User: The target is the type II restriction enzyme HgiCI from Herpetosiphon aurantiacus.

Target sequence: MNYQRSFEDLEFNAIKWWPQELSATVAEASVLPILISSQDLFISILKLSGTHPEQIFDVINAAQISANLFLKHLVVLADYGGEMIKRLGKEFQEIFPRMDSTLEYYMNYTFKGEQYTYIFKKLPIKGLDNSKLAIDGKAIIEIKPLSDLYRDMIMILLYGSTTEQFNLAGLEKCEIGTILGKNEIIYTYITQKYLYVSRITNGANTNSLGQIAQTYVCDILSKYLPNDYSVTRNGKILLSDLNSQDSTKTSFDILVEFADKKVGIEVSFQVTTNSTIERKAGQARDRQNRMHAHYYWIAYVIDGAGNFERSGAVRAICRYSDCTVAYSESEIAVLAAFIQEKFNA

Starting nanobody, numbered sequentially along the chain: QVQLVESGGALVQPGGSLRLSCAASGFTFSSYWMRWYRQAPGKEREWVAAISSSGSSLSYEDSVKGRFTISRDDARNTVYLQMNSLKPEDTAVYYCAAERWTWKLTSDSGNSEYTYYDHWGQGTQVTVSS

Predicted starting complex, target first:
Amino acid sequence: MNYQRSFEDLEFNAIKWWPQELSATVAEASVLPILISSQDLFISILKLSGTHPEQIFDVINAAQISANLFLKHLVVLADYGGEMIKRLGKEFQEIFPRMDSTLEYYMNYTFKGEQYTYIFKKLPIKGLDNSKLAIDGKAIIEIKPLSDLYRDMIMILLYGSTTEQFNLAGLEKCEIGTILGKNEIIYTYITQKYLYVSRITNGANTNSLGQIAQTYVCDILSKYLPNDYSVTRNGKILLSDLNSQDSTKTSFDILVEFADKKVGIEVSFQVTTNSTIERKAGQARDRQNRMHAHYYWIAYVIDGAGNFERSGAVRAICRYSDCTVAYSESEIAVLAAFIQEKFNA
Amino acid sequence: QVQLVESGGALVQPGGSLRLSCAASGFTFSSYWMRWYRQAPGKEREWVAAISSSGSSLSYEDSVKGRFTISRDDARNTVYLQMNSLKPEDTAVYYCAAERWTWKLTSDSGNSEYTYYDHWGQGTQVTVSS
Repeated sequence: MNYQRSFEDLEFNAIKWWPQELSATVAEASVLPILISSQDLFISILKLSGTHPEQIFDVINAAQISANLFLKHLVVLADYGGEMIKRLGKEFQEIFPRMDSTLEYYMNYTFKGEQYTYIFKKLPIKGLDNSKLAIDGKAIIEIKPLSDLYRDMIMILLYGSTTEQFNLAGLEKCEIGTILGKNEIIYTYITQKYLYVSRITNGANTNSLGQIAQTYVCDILSKYLPNDYSVTRNGKILLSDLNSQDSTKTSFDILVEFADKKVGIEVSFQVTTNSTIERKAGQARDRQNRMHAHYYWIAYVIDGAGNFERSGAVRAICRYSDCTVAYSESEIAVLAAFIQEKFNA
Repeated sequence: QVQLVESGGALVQPGGSLRLSCAASGFTFSSYWMRWYRQAPGKEREWVAAISSSGSSLSYEDSVKGRFTISRDDARNTVYLQMNSLKPEDTAVYYCAAERWTWKLTSDSGNSEYTYYDHWGQGTQVTVSS
């Protein structure tokens, strides 16, 4: 089994997004994993909806995606958050004209160069917000049918930027209708937008997601390793010799021990690109040298789409690592096999 | 067994009004977009107006916008064209058309199963002349 992987081998085995086993736990901290796990279905719907402006509703129904989950994808991509949704609701009658004969509100929009008038069936409503649309928190997992309210909201988020009122209530952001059926553009646009959204949403949640990832790795290692191996989160090792006055211990995200043998494990899962992986890469050679001087080993668990955007850093880690794996259970089982091989040798 | 039957074409003076009807049978009317086309003598058939299957999206050719109104009555399987402020240039045979797209999502690489249906009526003559 090859433990010292190339960047290409590591990326090939990477899941790049959250493991499915963590979906419920991460859903309590962020809606991002459920959006990522449904992304391919969402992309397929957009690809198939380019023939006429309401075709998307037939495709949504056939795909059996819940209307609220589909709407959440549009809200995230348009950056049309809850404040904008509340504003849309409060200002609806000021934004959209009303037909004299029927008193129904309407939106003039463009699809593939042709002008259309969309007549709202449910909007306006009092108190429009994320809660009424079931697009926040645990409500996102409720299965909502494609009601008239969802149809109206989806039409706004697809085509709002093509209206005469595009500069009101953030409607200039509502541009997804312009890419329907354009297969090459859709994949790049959606993937880049989800990376951007991950950067926005990672602030206060980054520490909890990192702890979830460490716990996941520990749980899988404990499943595959003998019970007499110690698996410790945030473990510390004294790597200076006894003649040194410096007794500072070196910290690892995970420490596996048996008898006098140790493997220090660094864990990084980043769906957004940031400089954290570059700092780990800069330390990798020195940390490996210090571990090897004590007859210990160092391993890395590296995954997440953002980390693989930093290929130079990941290559450096692979070079100065005794074992590098991704986040899937089968990948962490490879790490467990490496540890057992070294501890039994 | 699929039929679209237009009616209401007539001779009318400039500035007048007509209402065209198109009765549909033999297919699920509520699943189809409905369109009106027209063809003047010696000219190609041109699009006039469209209404979505839901009835919520409307579209008009520029020369008729503000004068013509498309509507549908799904209970009667009928689409209408209300034509106001008629001009001699509106003289044409008016055709009703129904359009639908279906498709399948496959679990594998065969996601391009796409079928287009159209149905056409025989037309009704509208003549605008003094």

Model: Every structure and effect described here is a computed prediction, unconfirmed by experiment.

User: What does Y114→N in the binder's CDR3 do in the first round?

Model: It is predicted to destabilize the complex, so the starting design remains the incumbent. Neither version can be placed reliably on the target, so contacts cannot explain the difference.

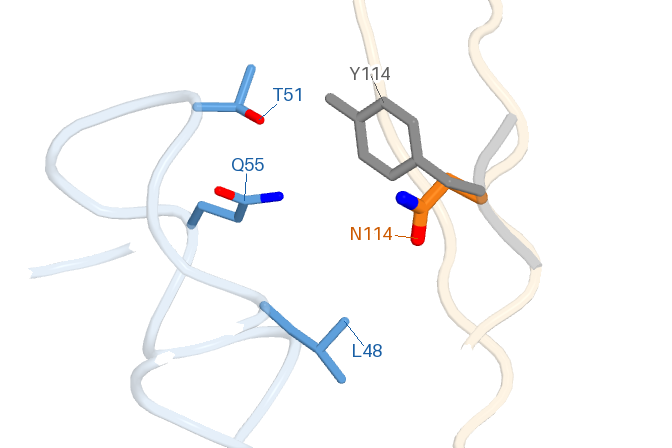
Y114→N, with the old side chain in gray, the new one in orange, and target L48, T51 and Q55 in blue. Throughout, dashed lines are the polar contacts of just the one model drawn; the text counts only contacts that most of the models share.

User: And W101→H, in the same loop?

Model: The modelled interface is essentially unchanged in quality, and the incumbent stays. H101 rests against target T51, H52 and Q55, with a backbone hydrogen bond to Q55, but the starting design offers no dependable contacts for comparison.

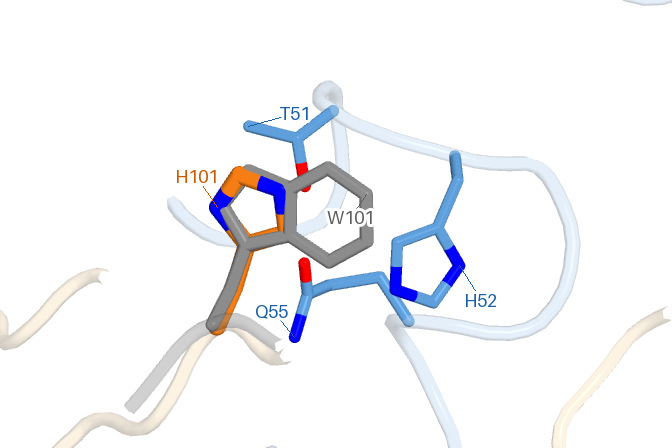
W101→H beside target T51, H52 and Q55.

User: What about Y114→Q?

Model: The modelled interface improves, making this the incumbent. The tyrosine version has no reliable placement, and Q114 only grazes target L48, T51 and Q55, so contacts explain little. Glutamine carries the same amide as asparagine on a longer side chain, which suggests that reach matters.

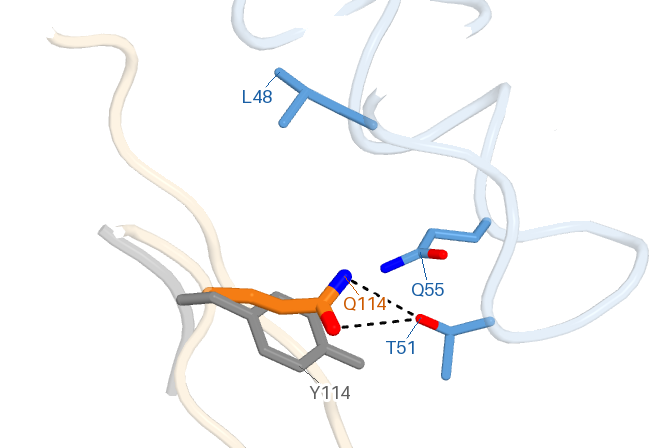
Y114→Q with target L48, T51 and Q55.

User: How does S56→V in CDR2 fare?

Model: It is predicted to destabilize the complex greatly and is dropped. In the incumbent, S56 lies against target Y118 and forms a backbone-to-backbone hydrogen bond with target I119. With valine, the binding position becomes uncertain. Its branched side chain may fit poorly beside this strand, or the lost hydroxyl may matter.

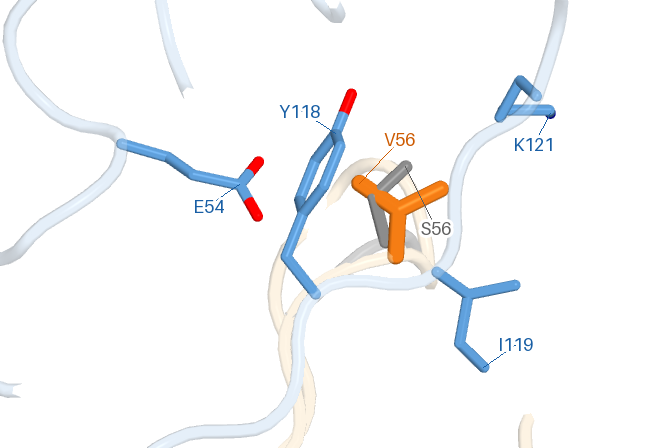
S56→V with target E54, Y118, I119 and K121.

User: And S56→A?

Model: The modelled interface deteriorates sharply, so serine stays. The contacts with target Y118 and I119 give way to an uncertain placement. Alanine is small, so bulk cannot explain both results; serine's hydroxyl or its backbone preferences probably contribute.

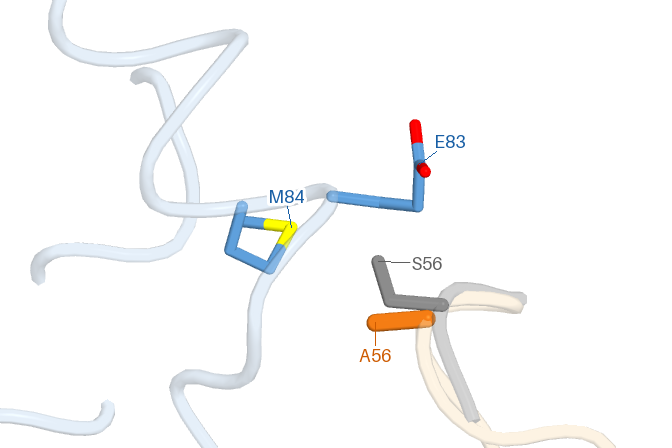
S56→A near target E83 and M84, with the old binder laid onto the new pose.

User: What happens with S56→Y and, in CDR3, W103→H together?

Model: The pair is predicted to destabilize the complex severely, and neither is kept. The incumbent sets S56 against target Y118 and W103 against the hydrophobic target residues L48 and V59, whereas the variant has no settled position. Histidine may suit that patch poorly, but losing serine could suffice, and this round cannot separate the effects.

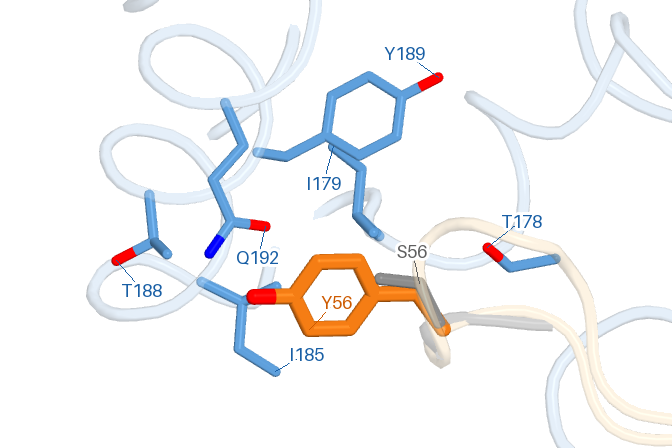
S56→Y near target I185, Y189 and Q192, with the old binder overlaid on the new pose.

User: What does E99→M in CDR3 do?

Model: The modelled interface deteriorates, and the incumbent stands. E99 has no consistent target contact, and the methionine variant cannot be placed reliably. The glutamate might support the loop's shape, but the contacts give no explanation.

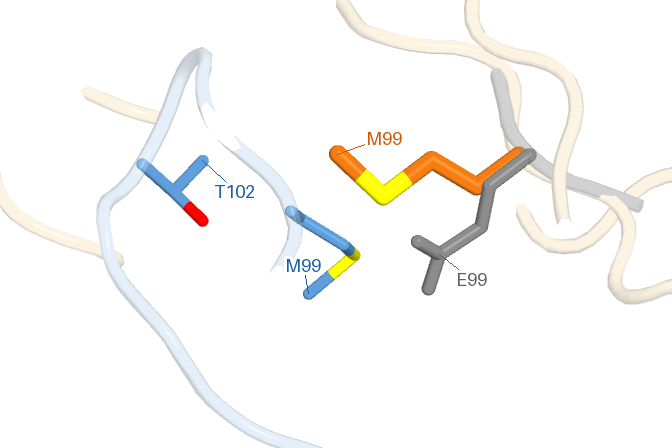
Binder E99→M near the target's own M99 and T102, with the old binder overlaid on the new pose.

User: How about Q114→I?

Model: This mutation is predicted to destabilize the complex greatly, so glutamine remains. Its light touch on target L48, T51 and Q55 is replaced by an uncertain binding position. Taken with tyrosine and asparagine, this suggests a preference for a long, flexible, polar side chain.

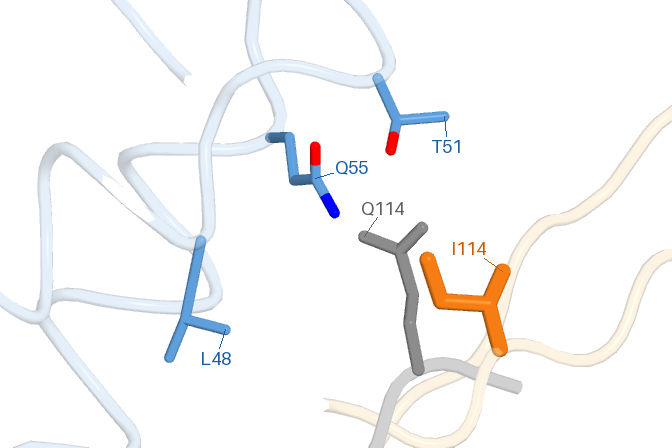
Q114→I with target L48, T51 and Q55.

User: And S59→T in CDR2 combined with W103→F?

Model: The modelled interface improves greatly, and both mutations enter the incumbent. Like serine, T59 hydrogen-bonds to the backbone of target Q115 and leans on target Y116. F103 touches target V59, where tryptophan also reaches L48. Threonine may steady the binder's strand, or the smaller ring may fit more easily, but the contacts show no clear gain and neither mutation can be credited alone.

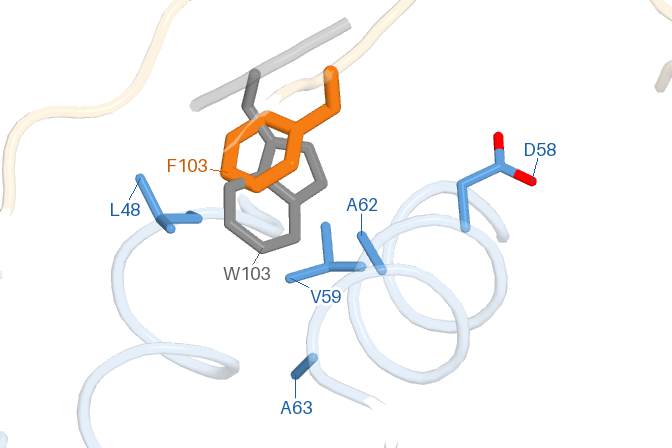
W103→F with target L48, D58, V59, A62 and A63.

User: What comes of S57→K in CDR2?

Model: The modelled interface deteriorates severely, and the mutation is discarded. S57 nestles against target E54, hydrogen-bonding to it through both backbone and side chain, and also bonds to target Y109. The lysine variant has no dependable placement. Although its charge complements glutamate, lysine is probably too long for this compact network.

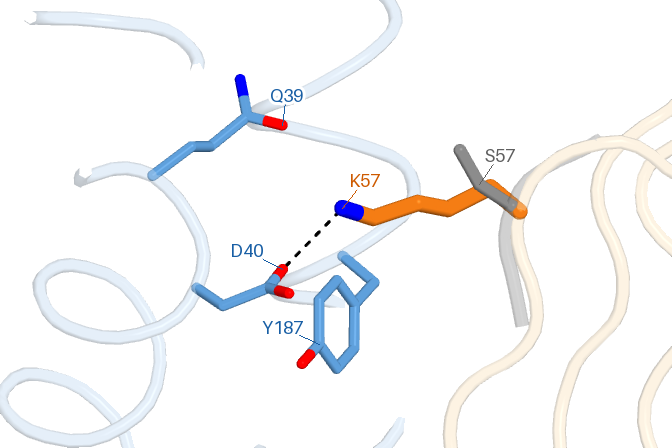
S57→K near target Q39, D40 and Y187, with the old binder overlaid on the new pose.

User: What about L105→T in CDR3?

Model: It is predicted to destabilize the complex, so leucine stays. L105 sits against target A63, while threonine only brushes target A62; its hydroxyl may be ill suited to these nonpolar helix residues. New contacts elsewhere do not compensate: binder W33 meets target E54, and binder S56 and T59 hydrogen-bond to the target's I119 backbone and E114, respectively.

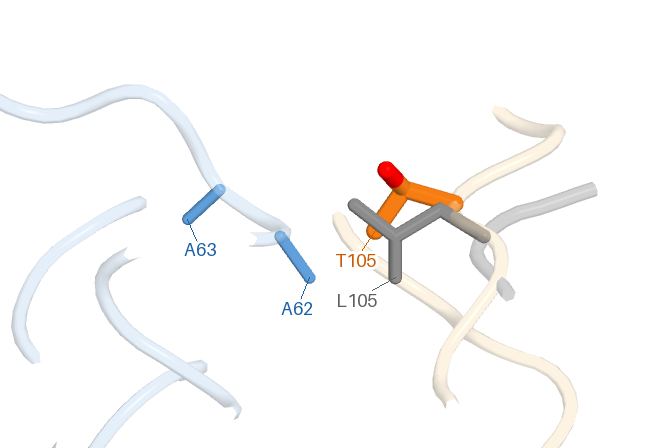
L105→T beside target A62 and A63.

User: And L105→V?

Model: Valine is predicted to stabilize the complex and joins the incumbent. Where leucine meets only target A63, V105 fits against L48, A62 and A63. The backbones of binder T106, S107 and S109 also gain hydrogen bonds to target S44. Valine resembles threonine in shape but lacks its hydroxyl, so a compact, nonpolar side chain seems to let the loop settle against the helices.

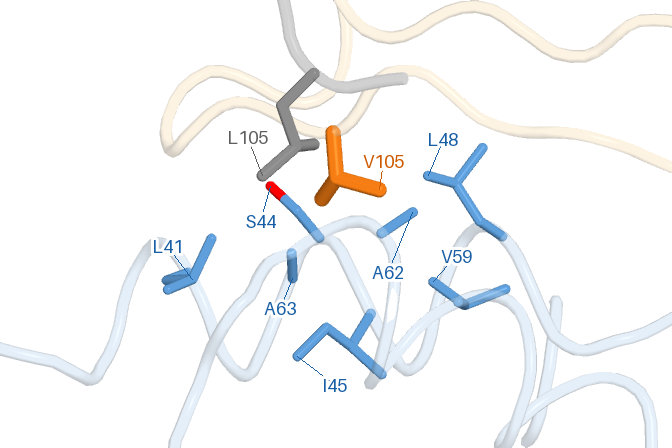
L105→V among target S44, L48, A62 and A63, with the old binder overlaid on the new pose.

User: How does F103→Y fare?

Model: The modelled interface deteriorates, and phenylalanine is retained. In the current incumbent, F103 lies against target L48, Q55, D58 and V59. Tyrosine keeps most of this but trades packing against Q55 for a hydrogen bond. Binder W33, E99 and W101 also gain contact with target E54, H52 and Q55, respectively. The contacts do not explain the loss, though partly burying a hydroxyl may cost more than its bond returns.

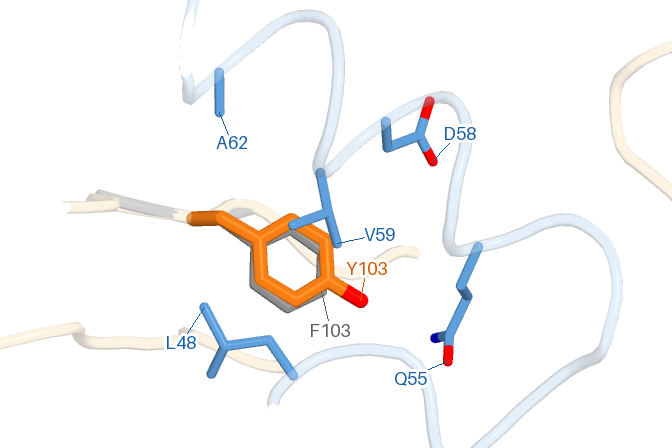
F103→Y with target L48, Q55, D58, V59 and A62.

User: What about S52→K in CDR2 together with S107→L in CDR3?

Model: Together they are predicted to destabilize the complex greatly, and the incumbent holds. S52 hydrogen-bonds to target E54 and the S107 backbone to target S44, while the variant's position is unresolved. Lysine may crowd E54, or leucine may reshape the loop, but neither effect is isolated.

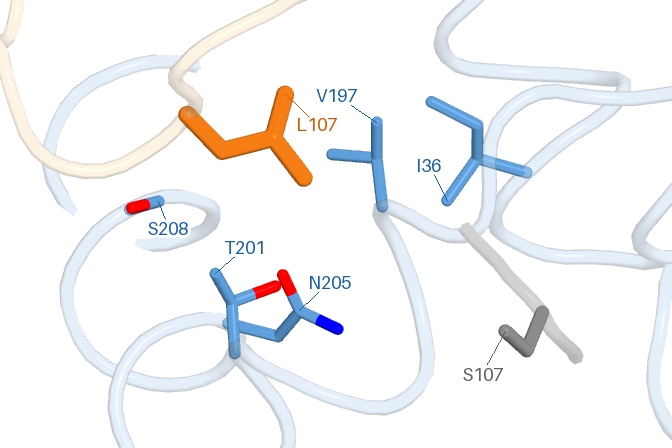
S107→L near target I36, V197, T201 and N205, with the old binder overlaid on the new pose.

User: Which design ranks highest overall?

Model: The incumbent carrying S59→T, W103→F, L105→V and Y114→Q. Its modelled interface improves greatly on the starting design's and is predicted with confidence.

Final sequence: QVQLVESGGALVQPGGSLRLSCAASGFTFSSYWMRWYRQAPGKEREWVAAISSSGSSLTYEDSVKGRFTISRDDARNTVYLQMNSLKPEDTAVYYCAAERWTFKVTSDSGNSEQTYYDHWGQGTQVTVSS

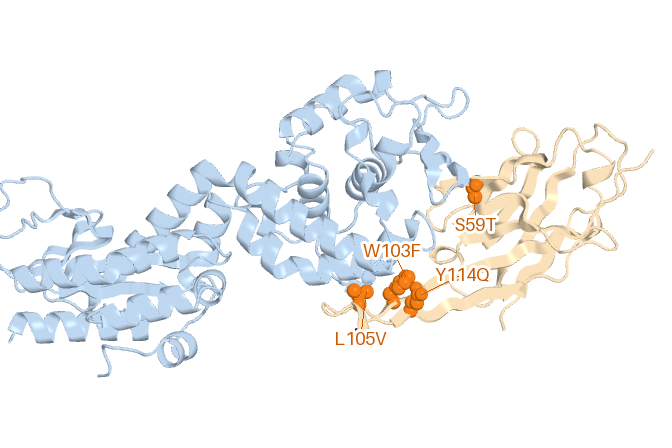
The final complex, with the target pale blue, the binder pale orange and the side chains that differ from the start as orange spheres.

User: What does this target want from a binder?

Model: The predictions favor small hydroxyl-bearing residues in CDR2. Binder S52, S54 and S57 hydrogen-bond to target E54, while S56, L58 and T59 bond to the target strand's backbone at I119, T117 and Q115. Binder W33, R35 and W101 gather around target H52.

In CDR3, they favor nonpolar side chains against the helices: phenylalanine at 103 on target L48 and V59, and compact valine at 105 on target L48, A62 and A63. The following loop backbone bonds to target S44, and glutamine is preferred at binder position 114.

They disfavor replacing binder S56, lysine at 57, methionine at 99, tyrosine at 103, threonine at 105, and asparagine or isoleucine at 114. S52→K, S107→L and W103→H are disfavored only as parts of pairs, so their individual effects remain unknown.